User: What are the two sequences?

Expert: The target, a VWFA domain-containing protein from Sphingomonadaceae: MNTITLTPETITEYDFVIGLDASGSMASPSTRYPGKTRWQEAQETIFGLASILGQYDTDGIDIVVFGGSVEVHEGVTADKVASIFQARSPRGSTPLAEAIQKIDALNGDGKKAVALIFTDGEPDDRAAAEAAIVSAAGKLEKDEDFTILFVQIGDDAGAAKFLAHLDDGLTSAKFDIVDTISAAEADKLEPIDLINKAIND

The starting nanobody: QVQLVESGGGLVQAGGSLRLSCAASGITISDFYLGWYRQAPGKERELVAGITAILGRSYYADSVKGRFTISRDNAKNTVYLQMNSLKPEDTAVYYCAAIELYGPLNMYWGQGTQVTVSS

The two are predicted to dock like this:
Amino acid sequence: MNTITLTPETITEYDFVIGLDASGSMASPSTRYPGKTRWQEAQETIFGLASILGQYDTDGIDIVVFGGSVEVHEGVTADKVASIFQARSPRGSTPLAEAIQKIDALNGDGKKAVALIFTDGEPDDRAAAEAAIVSAAGKLEKDEDFTILFVQIGDDAGAAKFLAHLDDGLTSAKFDIVDTISAAEADKLEPIDLINKAIND
Amino acid sequence: QVQLVESGGGLVQAGGSLRLSCAASGITISDFYLGWYRQAPGKERELVAGITAILGRSYYADSVKGRFTISRDNAKNTVYLQMNSLKPEDTAVYYCAAIELYGPLNMYWGQGTQVTVSS
Repeated sequence: MNTITLTPETITEYDFVIGLDASGSMASPSTRYPGKTRWQEAQETIFGLASILGQYDTDGIDIVVFGGSVEVHEGVTADKVASIFQARSPRGSTPLAEAIQKIDALNGDGKKAVALIFTDGEPDDRAAAEAAIVSAAGKLEKDEDFTILFVQIGDDAGAAKFLAHLDDGLTSAKFDIVDTISAAEADKLEPIDLINKAIND
Repeated sequence: QVQLVESGGGLVQAGGSLRLSCAASGITISDFYLGWYRQAPGKERELVAGITAILGRSYYADSVKGRFTISRDNAKNTVYLQMNSLKPEDTAVYYCAAIELYGPLNMYWGQGTQVTVSS
């Protein structure tokens, strides 16, 4: 079994993008954070991740916020993550297909890329989201050049089933670039180990 | 009036230990993401360690992982950084930060404490 084991030295060969679901359902109560919303749960997790991942990508990381509209924030440092959350409130639709398209558009410059997409629900258009993933995979020369890890916030069974479908059911894609994990399981992993999990599936 | 006051810095020989403390007033740290940052001359401020408010999960820069430990004592409204096996490369001004990530954006910093590690 061929397993890639990232070290602090080799992880610098990667670019990181965070996708952040800002749809209306993210205002719902967190199942893991008593008295907090899913939006607030994502905020703590993403701040911690951005702080560590930003040490590997000294240009900062890219953050794509999708809820109603899709906003791209390039080169974000950990100390600026809070301002992104303050400038948005969770509302509106879940334009996952457009978010994936913008994440894919950020890839380049010969580095491998990992996108971590935090979401609590199903997208507006499931077929469009699938097509965006298939298209992104179709552009790749190598399987390892782009990975999408979906991190599910909350415990919605329909969302879990949809994300599992994206992980295992896109048989028309040139490569299997999707992995999934729950937020609870992701929190048990160090950031480098979470990335290792994503790229080795 | 919010204040974060660092203490415990100083001069130490390589291989030694220091414990930094950051006492907060004007906020209740239990609701905050807490961090230790450092800035060496001519370099940008960098994260050393952070600890989340709700689950208490700790994050560490690779350069300090295994040597430094962040902890909090909410009853004393204080966050700590235990620094063991210190190296000359750890020489910097160390800053405590309290970061309100949800609700109104507030980010509070201490004035810093100097840590100097001699070879």

User: Where do they meet?

Expert: The site is mostly helical, covering the target's Gln40 to Tyr56, Asp79 to Gln86 and Ala186 to Pro191, with loop residues such as Tyr33 and Lys36 alongside. Numbering is sequential along each chain, not an antibody scheme. Every structure, and every verdict on whether binding strengthens, weakens or holds, is computed rather than measured. Each trial mutates the template, the best binder so far.

User: The first trial puts proline in place of Ile99 and glutamate in place of Leu105. What happens?

Expert: In CDR3, Ile99 rests on the target's Phe47, and Leu105 on Ala82, Ser83 and Gln86. The pair is predicted to be severely damaging. No reliable pose emerges; proline may distort the loop, or glutamate may suit that patch poorly.

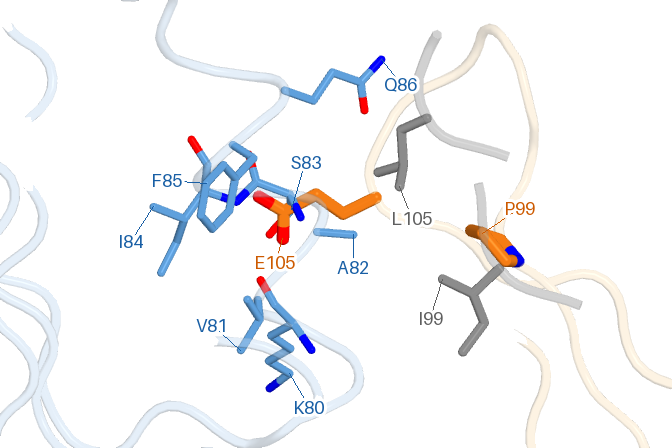
Pro99 and Glu105 laid onto the earlier pose near target Ala82, Ser83 and Gln86, with old side chains gray, new ones orange and target residues blue. Here and below, any dashes link polar atoms that lie close in one sampled model; a bond that most other predictions lack is treated as absent in the text.

User: What about leucine in place of Ile54, isoleucine in place of Leu55, arginine in place of Tyr102 and phenylalanine in place of Leu105?

Expert: CDR2's Ile54 and Leu55 both touch the target's Tyr33. Tyr102 lies against Lys36, Gln40, Gln43 and Glu44, hydrogen-bonding to the last, and Leu105 sits by Ala82. Together these are predicted to be damaging. Arg102 keeps only Gln40 and brings its positive charge near Lys36, a plausible cause.

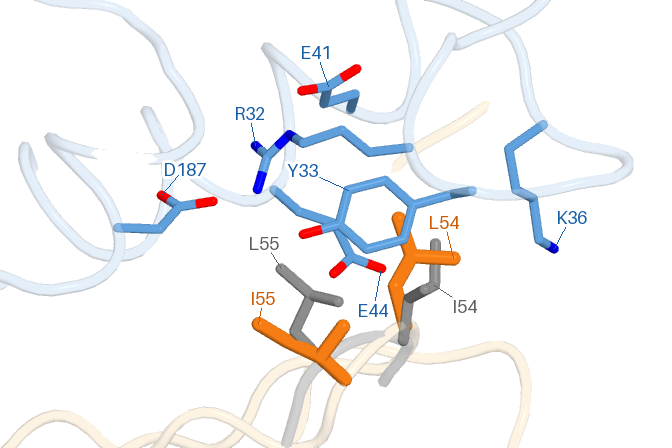
Leu54 and Ile55 near target Tyr33, Lys36 and Glu44.

User: And tyrosine in place of Ala53, with phenylalanine in place of Tyr59?

Expert: Ala53's backbone bonds to the target's Glu44, while Tyr59 covers Gly48, Ile52 and Pro191. The combination is predicted to be damaging. Its pose is uncertain, so crowding by Tyr53 is only a guess.

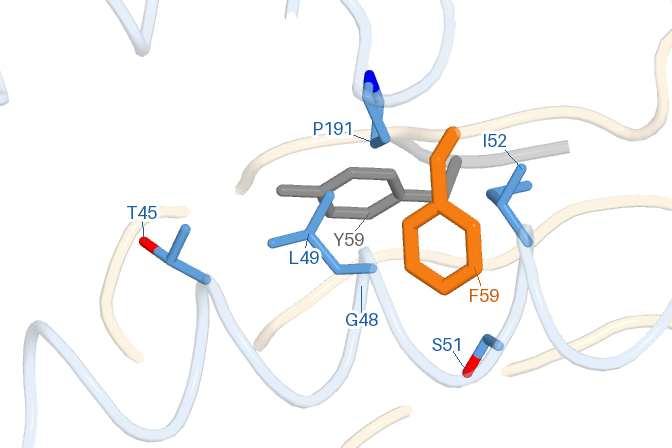
Phe59 in place of tyrosine, near target Gly48, Ile52 and Pro191.

User: Phenylalanine in place of Tyr102, alone?

Expert: This removes the hydroxyl from the residue that hydrogen-bonds to the target's Glu44. It is predicted to be strongly advantageous and becomes the template. The ring still meets Lys36, Gln40 and Glu44, probably along their nonpolar stems. Burying the hydroxyl may have cost more than its bond repaid.

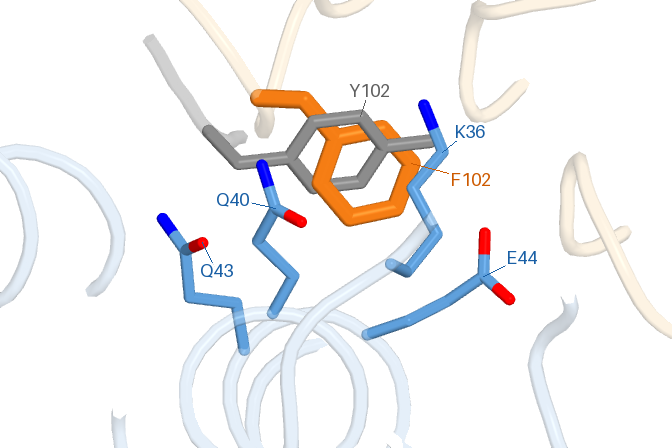
Phe102 in place of tyrosine, among target Lys36, Gln40, Gln43 and Glu44.

User: Next, methionine in place of the binder's Tyr33, isoleucine in place of Thr52, serine in place of Leu101 and proline in place of Phe102?

Expert: The binder's Tyr33 covers the target's Phe47 and Gly48, and the other three all touch Glu44. The set is predicted to be very damaging. No dependable pose remains, perhaps because two rings and a leucine leave the central helix at once.

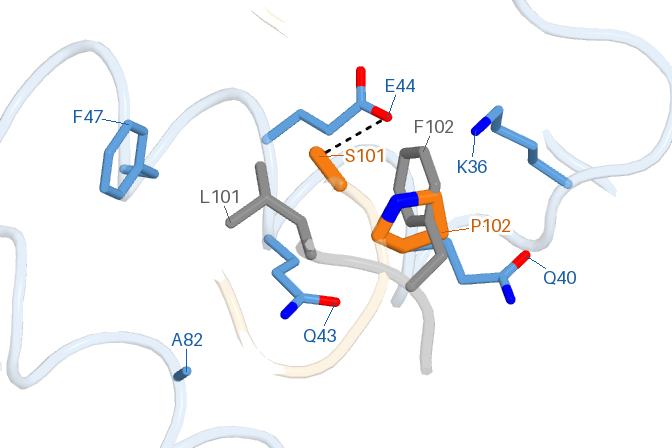
Pro102 and Ser101 near target Gln40, Glu44 and Phe47.

User: How about leucine in place of Ile54 and serine in place of Pro104?

Expert: Ile54 touches the target's Tyr33 and Lys36 and bonds to Glu44 through its backbone; Pro104 grazes Gln86. Heavy damage is predicted. Those contacts all survive, so they do not explain it.

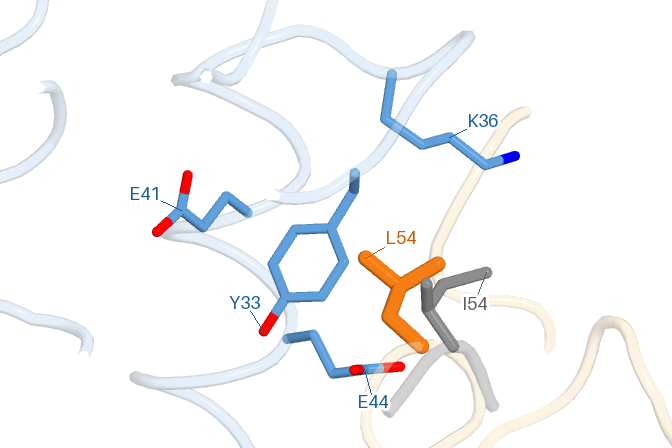
Leu54 in place of isoleucine, beside target Tyr33, Lys36 and Glu44.

User: Isoleucine in place of Tyr59, glutamine in place of both Phe102 and Leu105, and serine in place of Pro104?

Expert: Tyr59 sits over the target's Gly48, Phe102 by Gln40, Leu105 on Ala82 and Pro104 near Gln86. This is predicted to be damaging. The binder shifts: Ile59 moves to Phe47 and Ala78, and framework Leu47 loses Ser51 and Gln55. The two rings may have helped fix its position.

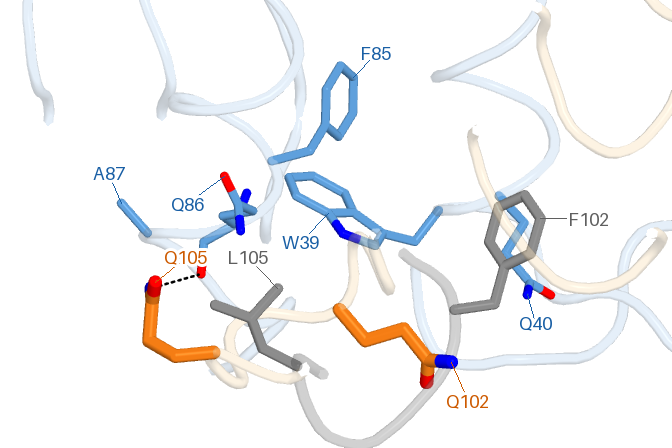
Gln102 and Gln105 near target Gln40 and Gln86, with the old binder laid onto the new pose.

User: Tyrosine in place of Phe32, valine in place of Ala53, leucine in place of Ile54 and glycine in place of Leu105?

Expert: Phe32 has no stable partner, Ala53 and Ile54 bond through their backbones to the target's Glu44, and Leu105 touches Ala82. The prediction is severely damaging. Those bonds persist, but the binder's Phe102 loses Lys36 and Glu44, which may account for it.

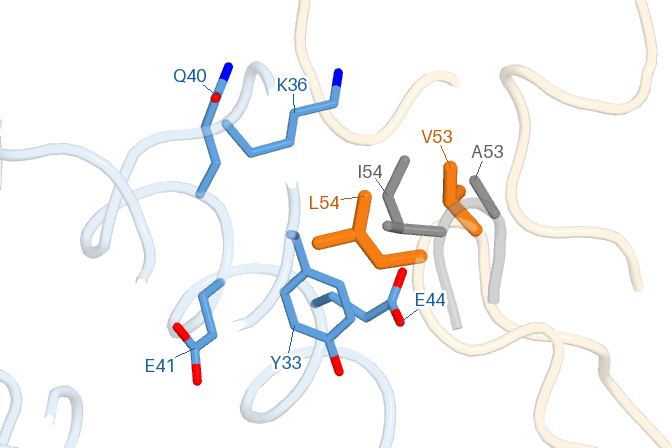
Leu54 and Val53 near target Tyr33, Lys36 and Glu44.

User: What of serine in place of Ile54 and alanine in place of Ser58?

Expert: Ile54 leans on the target's Tyr33 and Lys36; Ser58 makes no lasting contact. The pair is predicted to be advantageous, and both mutations enter the template. Ser54 gives up Lys36 but adds a side-chain hydrogen bond to Glu44. That may help, though Ala58 could contribute indirectly.

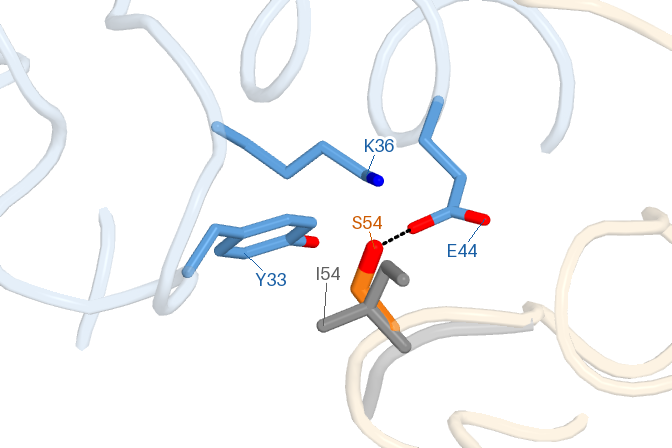
Ser54 in place of isoleucine, near target Tyr33, Lys36 and Glu44.

User: Then isoleucine in place of Ser54, and glycine in place of Leu105?

Expert: Ser54 holds the target's Glu44, and Leu105 contacts Ala82, Ser83 and Gln86. These are predicted to be tolerated, with no real change, so the template stays. Ile54 trades Glu44 for Lys36, and Gly105 hardly reaches the target, while the binder's Met107 gains Asp79. Neither old side chain seems essential.

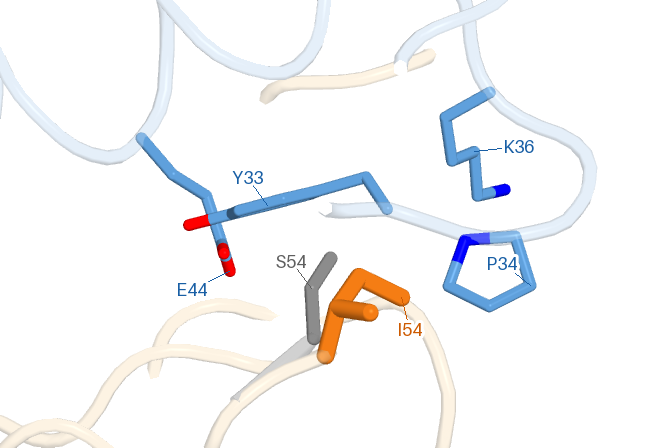
Ile54 in place of serine, near target Tyr33, Lys36 and Glu44.

User: Phenylalanine in place of Ser54, by itself?

Expert: Ser54 touches the target's Tyr33 and bonds twice to Glu44. The mutation is predicted to be damaging. The ring reaches Tyr33, Lys36 and Glu44, but the side-chain bond goes and the binder's Phe102 loses Lys36. In this setting, the added packing apparently fails to compensate.

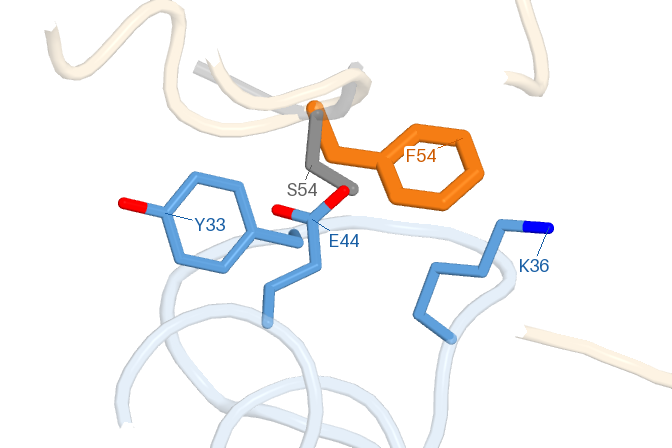
Phe54 in place of serine, beside target Tyr33, Lys36 and Glu44.

User: Tryptophan in place of Thr52 and alanine in place of Gly103?

Expert: Thr52 sits against the target's Glu44, and Gly103's backbone bonds to Gln86. Enlarging both is predicted to be highly damaging. No trustworthy pose results; tryptophan may not fit, or the loop may need glycine's flexibility.

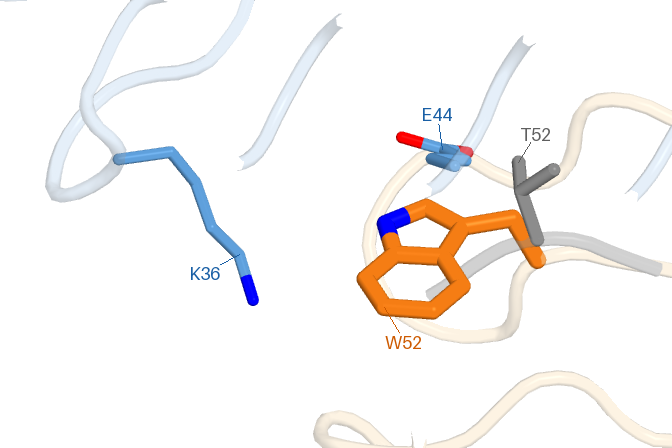
Trp52 in place of threonine, near target Lys36 and Glu44.

User: Leucine in place of Ser54, arginine in place of Leu55, serine in place of Pro104 and glycine in place of Leu105?

Expert: The first two touch the target's Tyr33, with Ser54 also holding Glu44; the others lie by Gln86. This set is predicted to be severely damaging. Arg55 forms a salt bridge with Asp187 but approaches the target's Arg32, and that repulsion may hurt. Leu54 is also suspect, since every variant carrying it fares poorly.

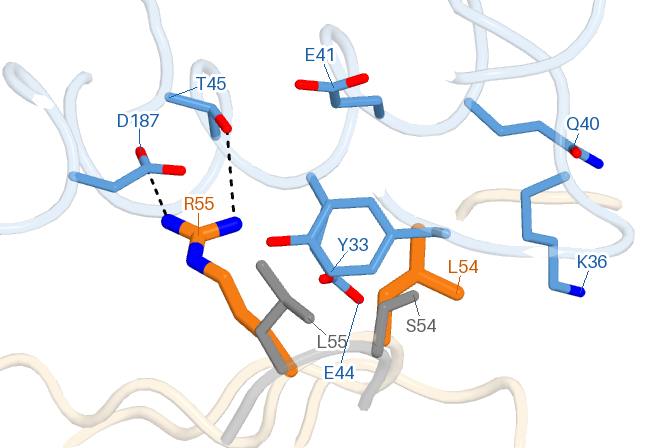
Leu54 and Arg55 near target Tyr33, Glu44 and Asp187.

User: Asparagine in place of Ser54, lysine in place of Tyr59, isoleucine in place of Leu101 and serine in place of Pro104?

Expert: Ser54 bonds to the target's Glu44, Tyr59 covers Gly48, Ile52 and Pro191, Leu101 meets Gln43, Glu44 and Phe47, and Pro104 brushes Gln86. The result is predicted to be damaging. Lys59 abandons the ring's packing and takes over the binder's Arg57 bonds to the Asp187 and Leu189 backbone, probably a poor exchange.

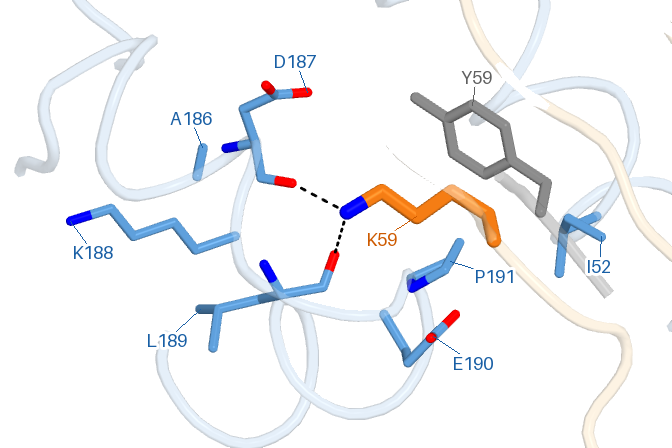
Lys59 in place of tyrosine, near target Ile52, Asp187, Leu189 and Pro191.

User: Histidine in place of the binder's Tyr33, methionine in place of Ser54, serine in place of Arg57 and lysine in place of Leu101?

Expert: Tyr33 and Leu101 flank the target's Phe47, Ser54 holds Glu44, and Arg57 pairs with Asp187. Replacing all four is predicted to be very damaging. No credible pose is left, plausibly because nonpolar packing and a salt bridge are disturbed together.

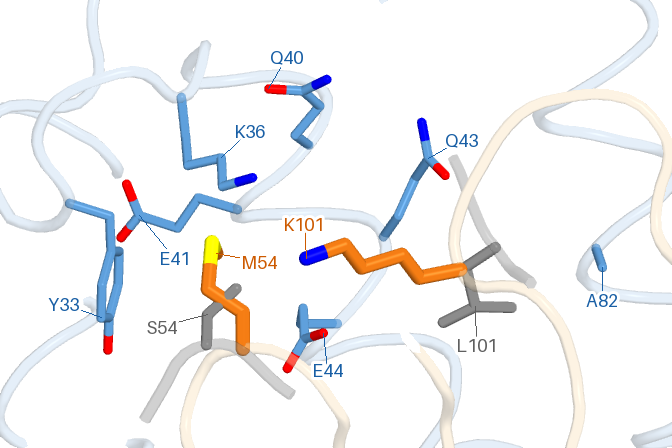
Met54 and Lys101 near target Tyr33, Gln43 and Glu44.

User: Serine in place of both Thr52 and Pro104, phenylalanine in place of Ser54, and glycine in place of Leu105?

Expert: Thr52 and Ser54 contact the target's Glu44, while Pro104 and Leu105 lie along Gln86. The group is predicted to be advantageous, and all four join the template. Phe54 now reaches Gln40 and Glu41 as well as Tyr33, Lys36 and Glu44, and the binder's Leu55 gains Glu44 and Thr45. Since Phe54 alone is unfavorable, context matters: the smaller Ser52 may let CDR2 settle closer, though no trial isolates it.

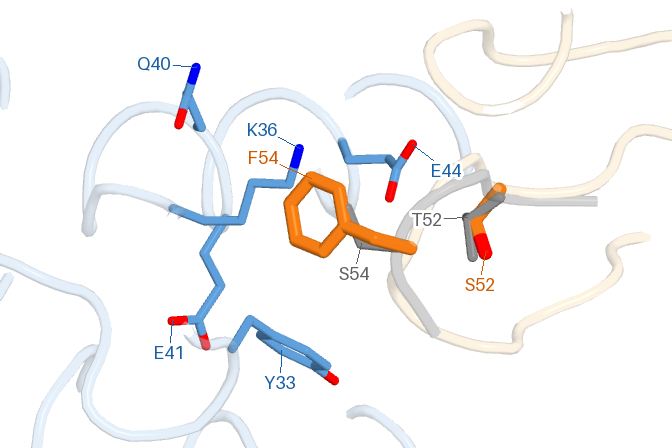
Phe54 and Ser52 near target Tyr33, Lys36, Gln40, Glu41 and Glu44.

User: Arginine in place of Phe54 and lysine in place of Leu55?

Expert: Both old residues lie against the target's Tyr33 and Glu44. The pair is predicted to be strongly damaging. No reliable pose is found; likely causes are lost packing and positive charges near the target's Arg32 and Lys36.

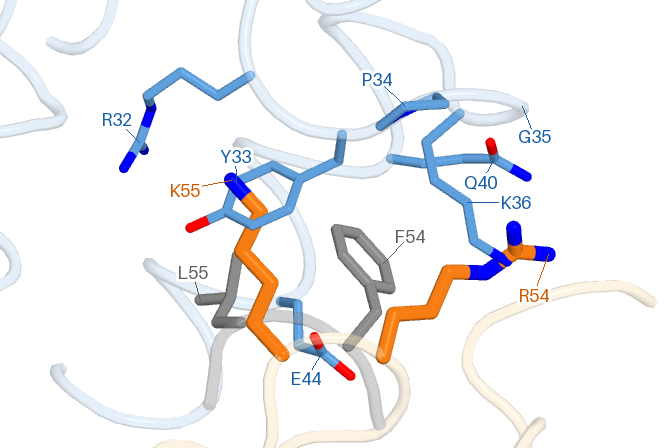
Arg54 and Lys55 laid onto the earlier pose, near target Arg32, Tyr33, Lys36 and Glu44.

User: Which design is best overall?

Expert: The one carrying Ser52, Phe54, Ala58, Phe102, Ser104 and Gly105. It is predicted to bind far better than the start, with a confidently modelled interface: QVQLVESGGGLVQAGGSLRLSCAASGITISDFYLGWYRQAPGKERELVAGISAFLGRAYYADSVKGRFTISRDNAKNTVYLQMNSLKPEDTAVYYCAAIELFGSGNMYWGQGTQVTVSS

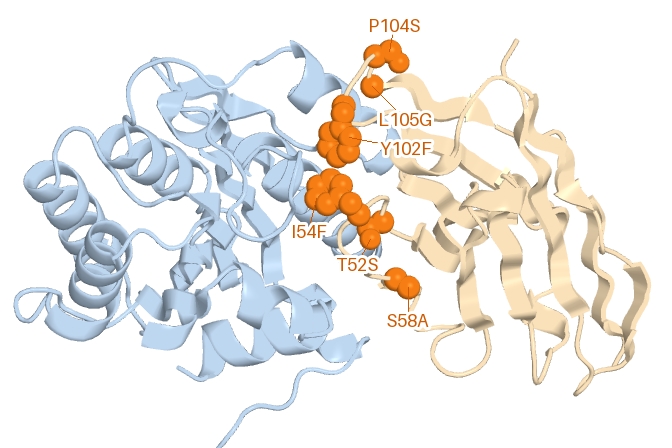
The final complex, target pale blue and binder pale orange, with side chains that differ from the start as orange spheres.

User: So what does this target want from a binder?

Expert: The predictions favor nonpolar packing around the target's Gln40 to Gly48, with CDR2 backbone hydrogen bonds to Glu44. Phenylalanine at binder position 102 is the clearest preference. At 54, serine is favored in one setting, and phenylalanine only alongside small residues at 52, 104 and 105.

The best design also keeps the binder's Tyr33, Ile99 and Leu101 on target Phe47, Leu55 by Thr45, Tyr59 over Gly48, Ile52 and Pro191, and Arg57 paired with Asp187. Framework Leu47 and Asp62 hold the target's Gln55 and Tyr56. None of these is tested singly.

The predictions disfavor sets with positive charge at binder positions 54, 55 or 102, near the target's Arg32 and Lys36. The same goes for sets with leucine at 54, larger residues at 52 or 53, proline at 99 or 102, or no ring at 59.